Reading a nanobody interface on a plasmid killer protein

An isoleucine just ahead of two consecutive prolines marks this site on the bacterial plasmid maintenance system killer protein. Nearby are leucines and alanines from a helix, an aspartate and a pair of arginines. The binder is a nanobody, and each trial mutates the parent, the best design so far. All structures and outcomes here are computed predictions, untested in the lab.

The target sequence is: MIRSFEDDDTEKVWDRKFVKGIGPELSKSAYKKLLLIDAATDINDLRIPPGNRLEKLVGDREGQHSIRINDQYRVCFIWKDGGADDVEICDYH

The starting nanobody is: EVQLVESGGGLVQAGESLRLSCAASGSDGRIVAAGWYRQPPGKQREGVAAIDDDGNIDYAESVKGRFAISKANAKNTVYLQMNSLRPEDTAVYYCKVYRAPRWYWGQGTQVTVSS

Predicted structure:
């Protein structure tokens, strides 16, 4: 279950609202990943689909996980107590 | 509601093969992604294989080269071909299916591999 968003753009994508700089294909793909995160009850649910490339982040995002949207973008989040906090669409490089 | 019907389990001897099936029925939508998990006696449930519509496939290291996951979208069915079975493959096998926006678990099918 998604409990909070890190930014307004990610929340707007969840609400299926227009976001400047997020085109229709990226918005649709990101929304599918947000649906996965919202539906998950255990972090390991997100290993399916395997294309999520679920990973535990390091460095300045230590304590977070991510799942892949495409070659450029991921959804980053904190997984805690069966839910996701600070959910954010990230340019991952 | 989505129903998952698992079949193909049973008792076999080491070195033999089994093919597990997991058929999804009941509601709209298609299997977007799926996986197989197993729970050996007295152990935690562990992932075995996963597949999605984008051509991604993952296997647990212990089954690579012996097991093959596939799915047939027209039949809403996921398969696990298990070759060269070993006694340590003995477990209850569960399918897990993603039909957006939910995961569904099968009830499990017993696989027993005797030496």

Numbering runs sequentially along each chain, without an antibody scheme, and mutations are always in the binder.

Would you keep or drop A34→L, N56→D and R102→N? In the parent, A34 grazes target I48, R102 has no steady partner, and N56 in CDR2 lies against target P50 and G51 while hydrogen-bonding to R53. Drop them; predicted binding suffers badly. The variant has no reliable pose, and any of the three could be responsible.

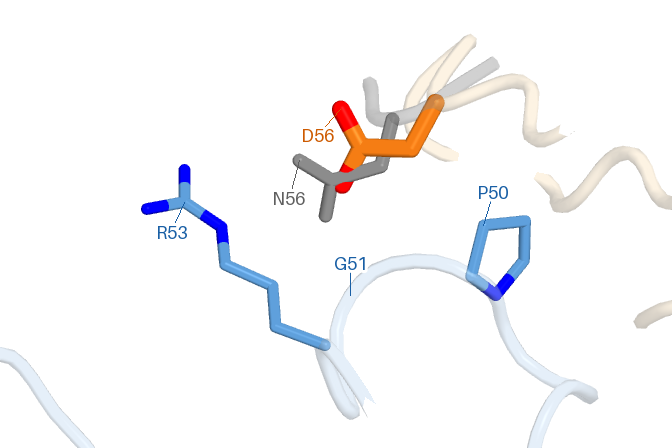
N56→D near target P50, G51 and R53, with the old side chain gray, the new one orange and target residues blue. Each close-up shows one of several predicted models, with close polar atoms joined by dashes; a bond that most other predictions lack is treated as absent in the text.

Keep or toss I51→R, D52→E and R102→E? Binder I51 brushes target P50 and R102 has no regular contact, while D52 sits against target P49 and P50 and hydrogen-bonds to the G51 backbone. Toss; modelled binding worsens sharply, with no trustworthy placement. Glutamate may be too long for that backbone bond, though the other mutations cloud the picture.

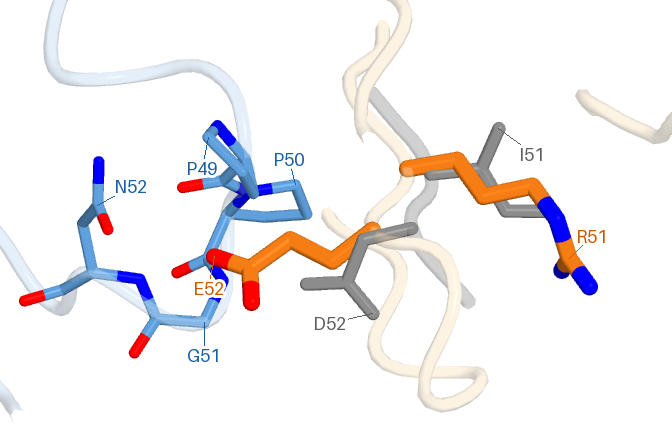
D52→E and I51→R, overlaid on the parent's pose, near target P49, P50, G51 and N52.

What happens to binding with D58→S and Y98→V? D58 touches target P50 and forms a salt bridge with R53, and Y98 in CDR3 rests on target L36. Predicted binding falls steeply, and the pose becomes uncertain. Serine lacks the charge and valine the reach, so either loss could matter.

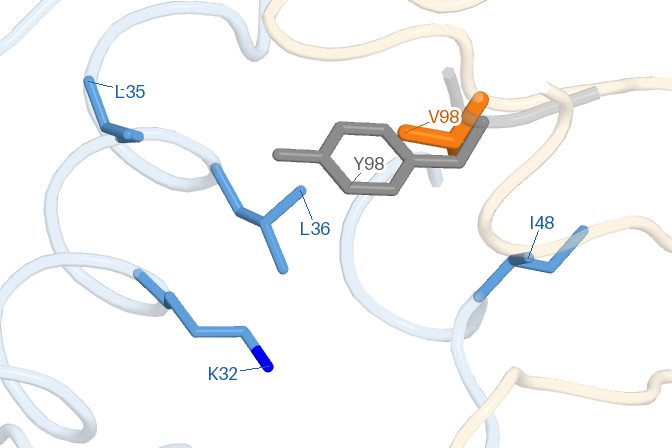
Y98→V near target K32, L35, L36 and I48.

Is N56→F enhancing, neutral or detrimental? The asparagine contacts target P50 and G51 and hydrogen-bonds to R53. Enhancing, by prediction, and this becomes the parent. F56 gives up the hydrogen bond but keeps the other contacts. An aromatic ring can suit a proline and glycine surface, which may explain the gain in this parent.

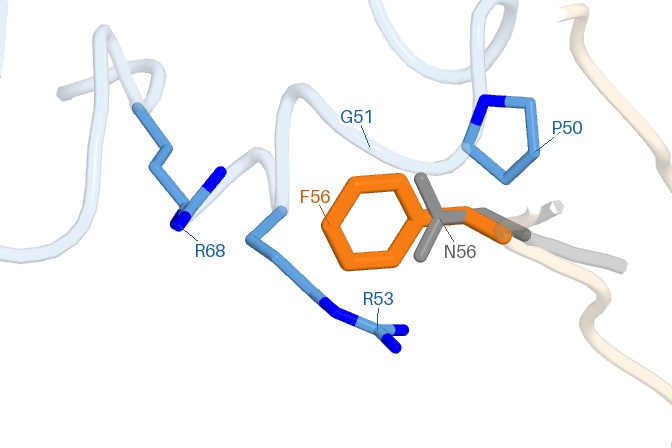
N56→F near target P50, G51, R53 and R68.

Would you keep or drop I51→V, F56→Y and K96→F? Binder I51 skims target P50, F56 covers P50 and G51, and K96 in CDR3 touches target I48 and makes a salt bridge with D45. Drop them; expected binding is far weaker, with no settled pose. Losing the charge pair is a plausible cause, since the other mutations are conservative.

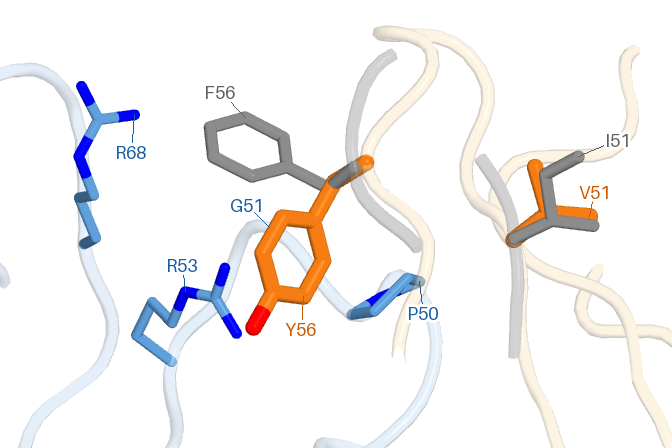
F56→Y and I51→V, overlaid on the parent's pose, near target P50, G51, R53 and R68.

Keep or toss A50→L, D52→F and Y98→H? Binder A50 meets target P50, D52 holds the target's P49–G51 stretch, and Y98 leans on target L36. Toss; computed binding is much worse, and no convincing complex forms. Two larger side chains may crowd the prolines.

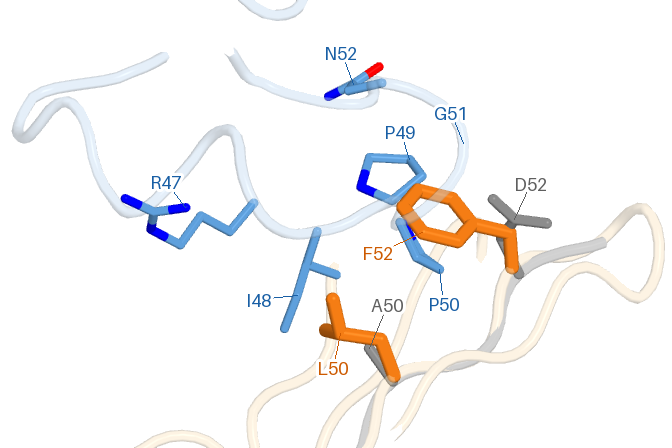
D52→F and A50→L, overlaid on the parent's pose, beside target R47 through N52.

How does binding respond to D52→T, K96→Y and Y98→I? These residues normally engage the target's proline loop, its D45 and I48, and its L36, respectively. Predicted binding drops heavily, leaving no dependable pose. Three contact points change at once, so the blame cannot be divided.

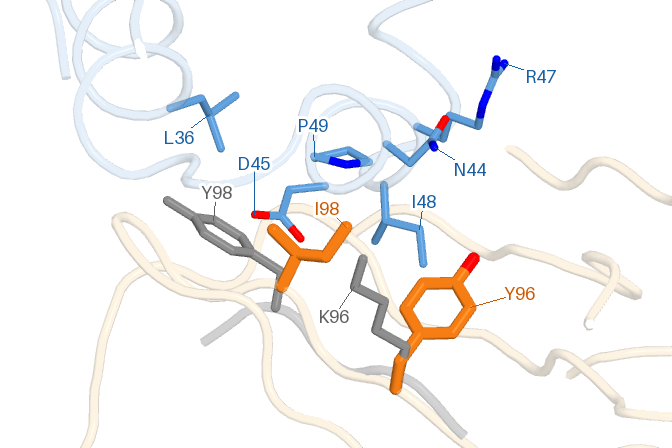
K96→Y and Y98→I, overlaid on the parent's pose, near target L36, D45 and I48.

Are A34→G and W103→Y together enhancing, neutral or detrimental? A34 grazes target I48. W103 in CDR3 spans target L36, A39, A40, D45, L46 and I48, hydrogen-bonding to the backbones of D45 and I48. Enhancing in the model, and both carry forward.

G34 still grazes target I48, and Y103 retains both hydrogen bonds and every contact except L46. Binder Y37, in the framework, gains a hydrogen bond to the target N44 backbone, and K96 now nestles against target D45. Smaller side chains may let the surfaces settle closer, though neither mutation is tried alone.

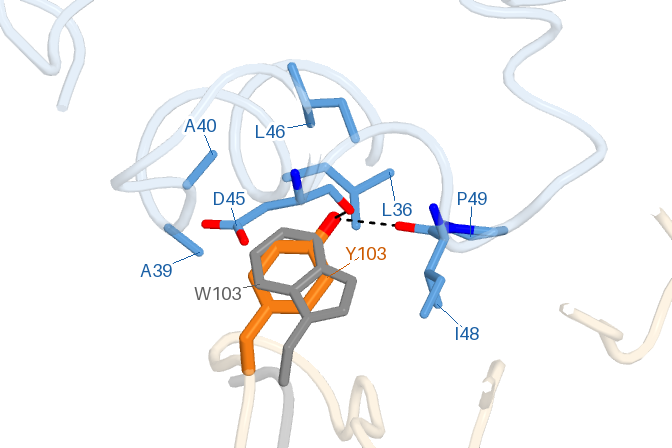
W103→Y near target L36, A39, A40, D45, L46 and I48.

Would you keep or drop the reversal F56→N? The ring lies against target P50 and G51. Either way; predicted binding hardly shifts, so the parent retains F56. Asparagine touches the same residues, suggesting that the ring's earlier advantage depends on the surrounding design.

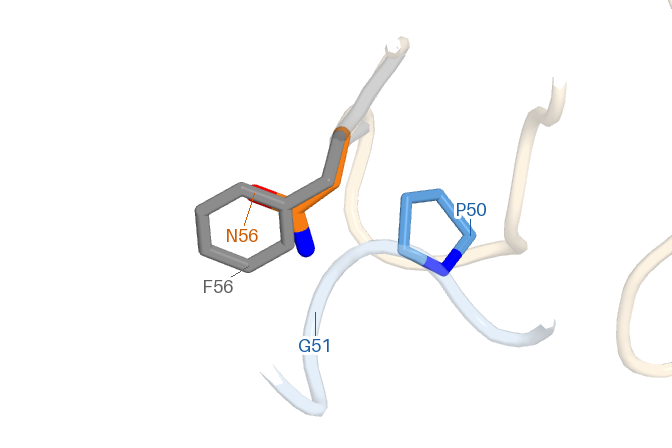
F56→N near target P50 and G51.

Keep or toss A50→K, D52→Q and F56→Y? All three original residues touch target P50, with D52 also contacting P49 and bonding to G51, which F56 touches too. Toss; modelled binding deteriorates greatly, and the placement is unreliable. Longer side chains at 50 and 52 may not fit against the rigid prolines.

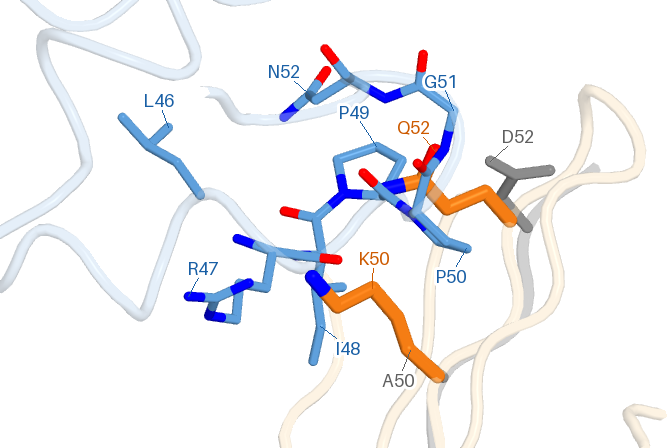
D52→Q and A50→K, overlaid on the parent's pose, beside target L46 through N52.

What happens to binding with P101→R? This CDR3 proline makes glancing contact with target L35 and A39. Predicted binding stays about level, and the parent is unchanged. Arginine rests more fully on target L35, but this apparently peripheral contact brings no clear benefit.

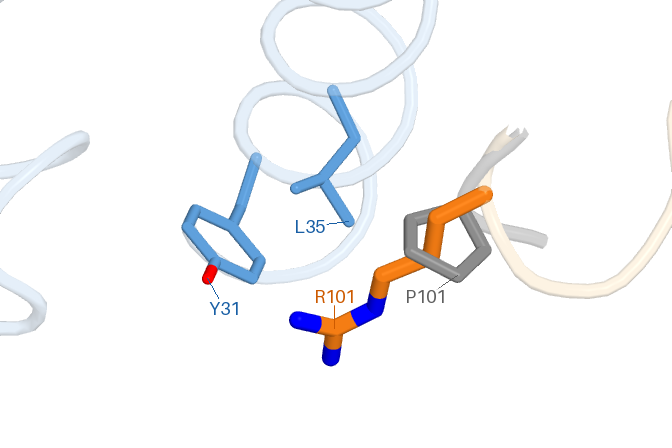
P101→R near target Y31 and L35.

Is G35→L enhancing, neutral or detrimental? This CDR1 glycine only just reaches target I48. Strongly detrimental, by prediction, with no credible pose. The missing side chain probably leaves room for target I48 or the binder's own neighboring residues, and leucine would fill that space.

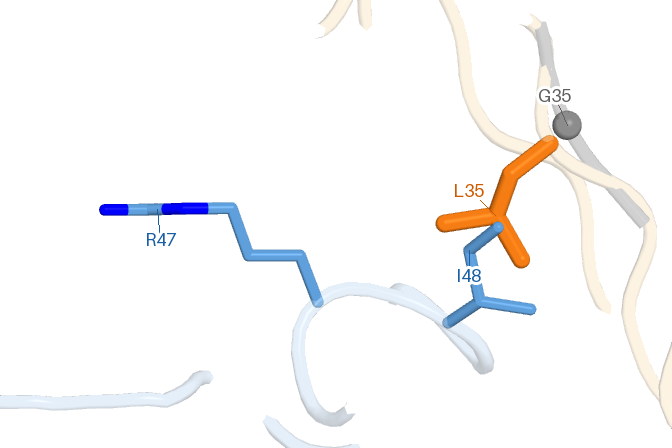
G35→L, overlaid on the parent's pose, near target R47 and I48.

Would you keep or drop D52→F alone? The aspartate sits against target P49 and P50 and bonds to the G51 backbone. Drop it; computed binding suffers severely, and the pose is no longer secure. Phenylalanine is bulkier and cannot make that side-chain hydrogen bond, so the position seems to need a short acceptor.

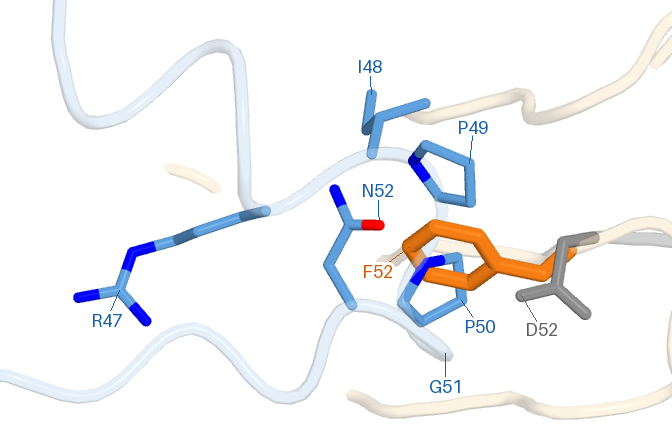
D52→F, overlaid on the parent's pose, beside target R47 through N52.

Keep or toss G34→R, D52→N and D58→Y? G34 brushes target I48, D52 grips the proline loop, and D58 by now only skims target P50. Toss; expected binding is far poorer, without a well-defined complex. Asparagine preserves aspartate's size but not its charge, although the two bulky newcomers could equally be the cause.

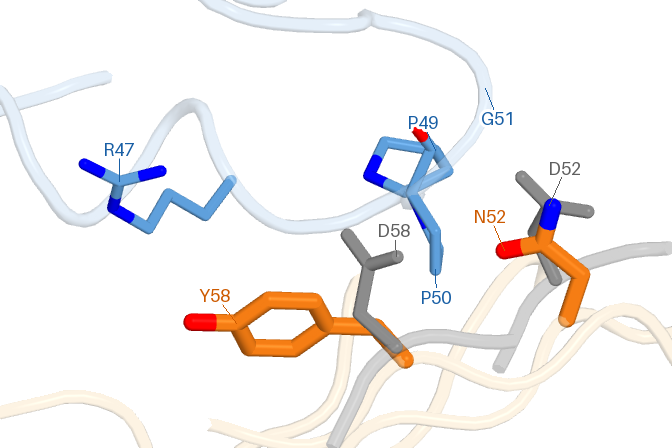
D52→N and D58→Y near target R47, P49, P50 and G51.

How does binding respond to A50→M and K96→P? Binder A50 touches target P50, and K96 contacts target I48 and pairs with D45. Predicted binding decreases dramatically, with no firm placement. Methionine may crowd the loop, while proline removes the salt bridge and could distort the binder's strand.

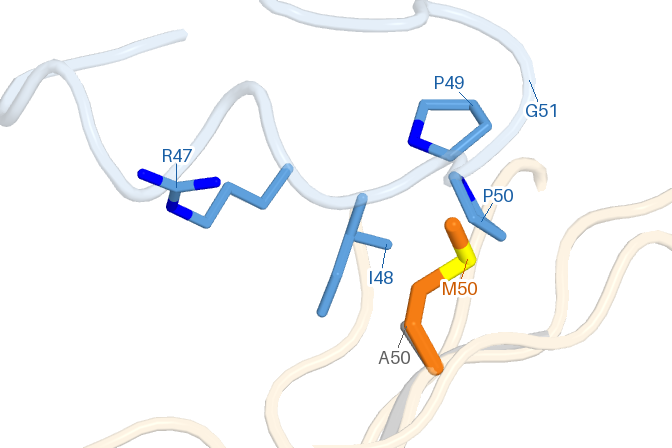
A50→M, overlaid on the parent's pose, beside target R47 through G51.

Are G29→S, F56→N and R99→I together enhancing, neutral or detrimental? G29 in CDR1 and R99 in CDR3 have no lasting target contact, and F56 lies on target P50 and G51. Enhancing, as modelled, and all three enter the parent. N56 keeps those contacts, while S29 and I99 gain none. Since F56→N alone is neutral, the gain presumably involves the other mutations, but the contacts do not explain it.

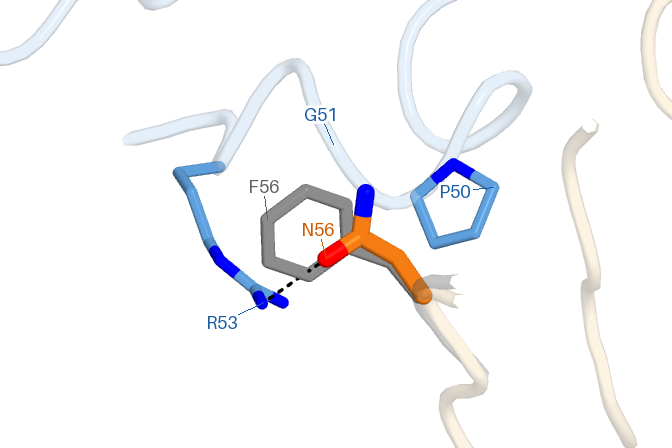
F56→N near target P50, G51 and R53.

Would you keep or drop A33→N and Y98→D? A33 in CDR1 meets target P49, and Y98 rests on target L36. Drop them; predicted binding weakens enormously, and the pose is in doubt. Both put polar groups against nonpolar surfaces, a likely mismatch.

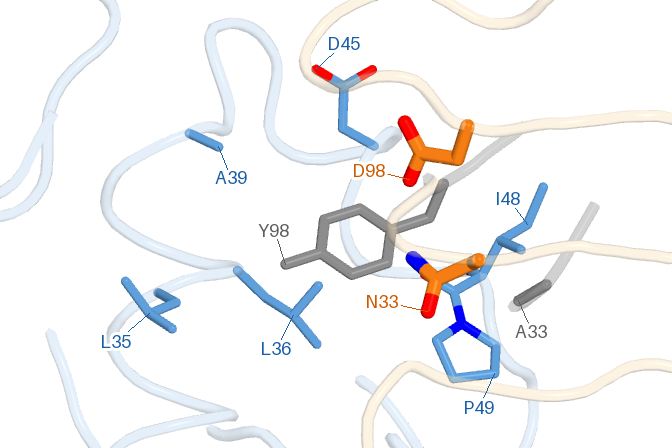
A33→N and Y98→D near target L35, L36, I48 and P49.

The best design carries G29→S, A34→G, R99→I and W103→Y, with asparagine back at 56. It is predicted to bind far better than the start, with a confidently modelled interface.

Its sequence is: EVQLVESGGGLVQAGESLRLSCAASGSDSRIVAGGWYRQPPGKQREGVAAIDDDGNIDYAESVKGRFAISKANAKNTVYLQMNSLRPEDTAVYYCKVYIAPRYYWGQGTQVTVSS

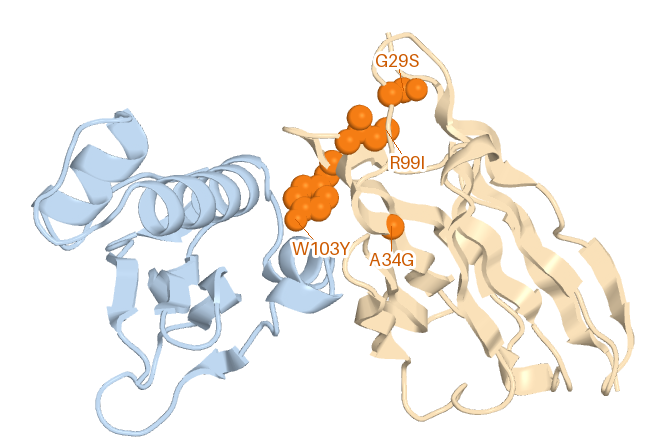
The final complex, with the target pale blue, the binder pale orange and side chains that differ from the start as orange spheres.

The predictions favor a binder that leaves room for the target's I48–P49–P50 ridge and hydrogen-bonds to the backbone around it. That means small residues at binder positions 33, 34, 35 and 50, and aspartate at 52 to meet target G51. Tyrosines at 37 and 103 touch target I48 and bond to the backbone of N44, D45 and I48. K96 supplies a positive charge for target D45, and Y98 a broad ring for target L36. Position 56 accepts asparagine or phenylalanine, and 101 proline or arginine.

The clearest things to avoid are leucine at 35 and phenylalanine at 52, each a large predicted loss by itself. The predictions also disfavor enlarging A33 or A50 and replacing K96 or Y98, though that evidence comes only from combined mutations.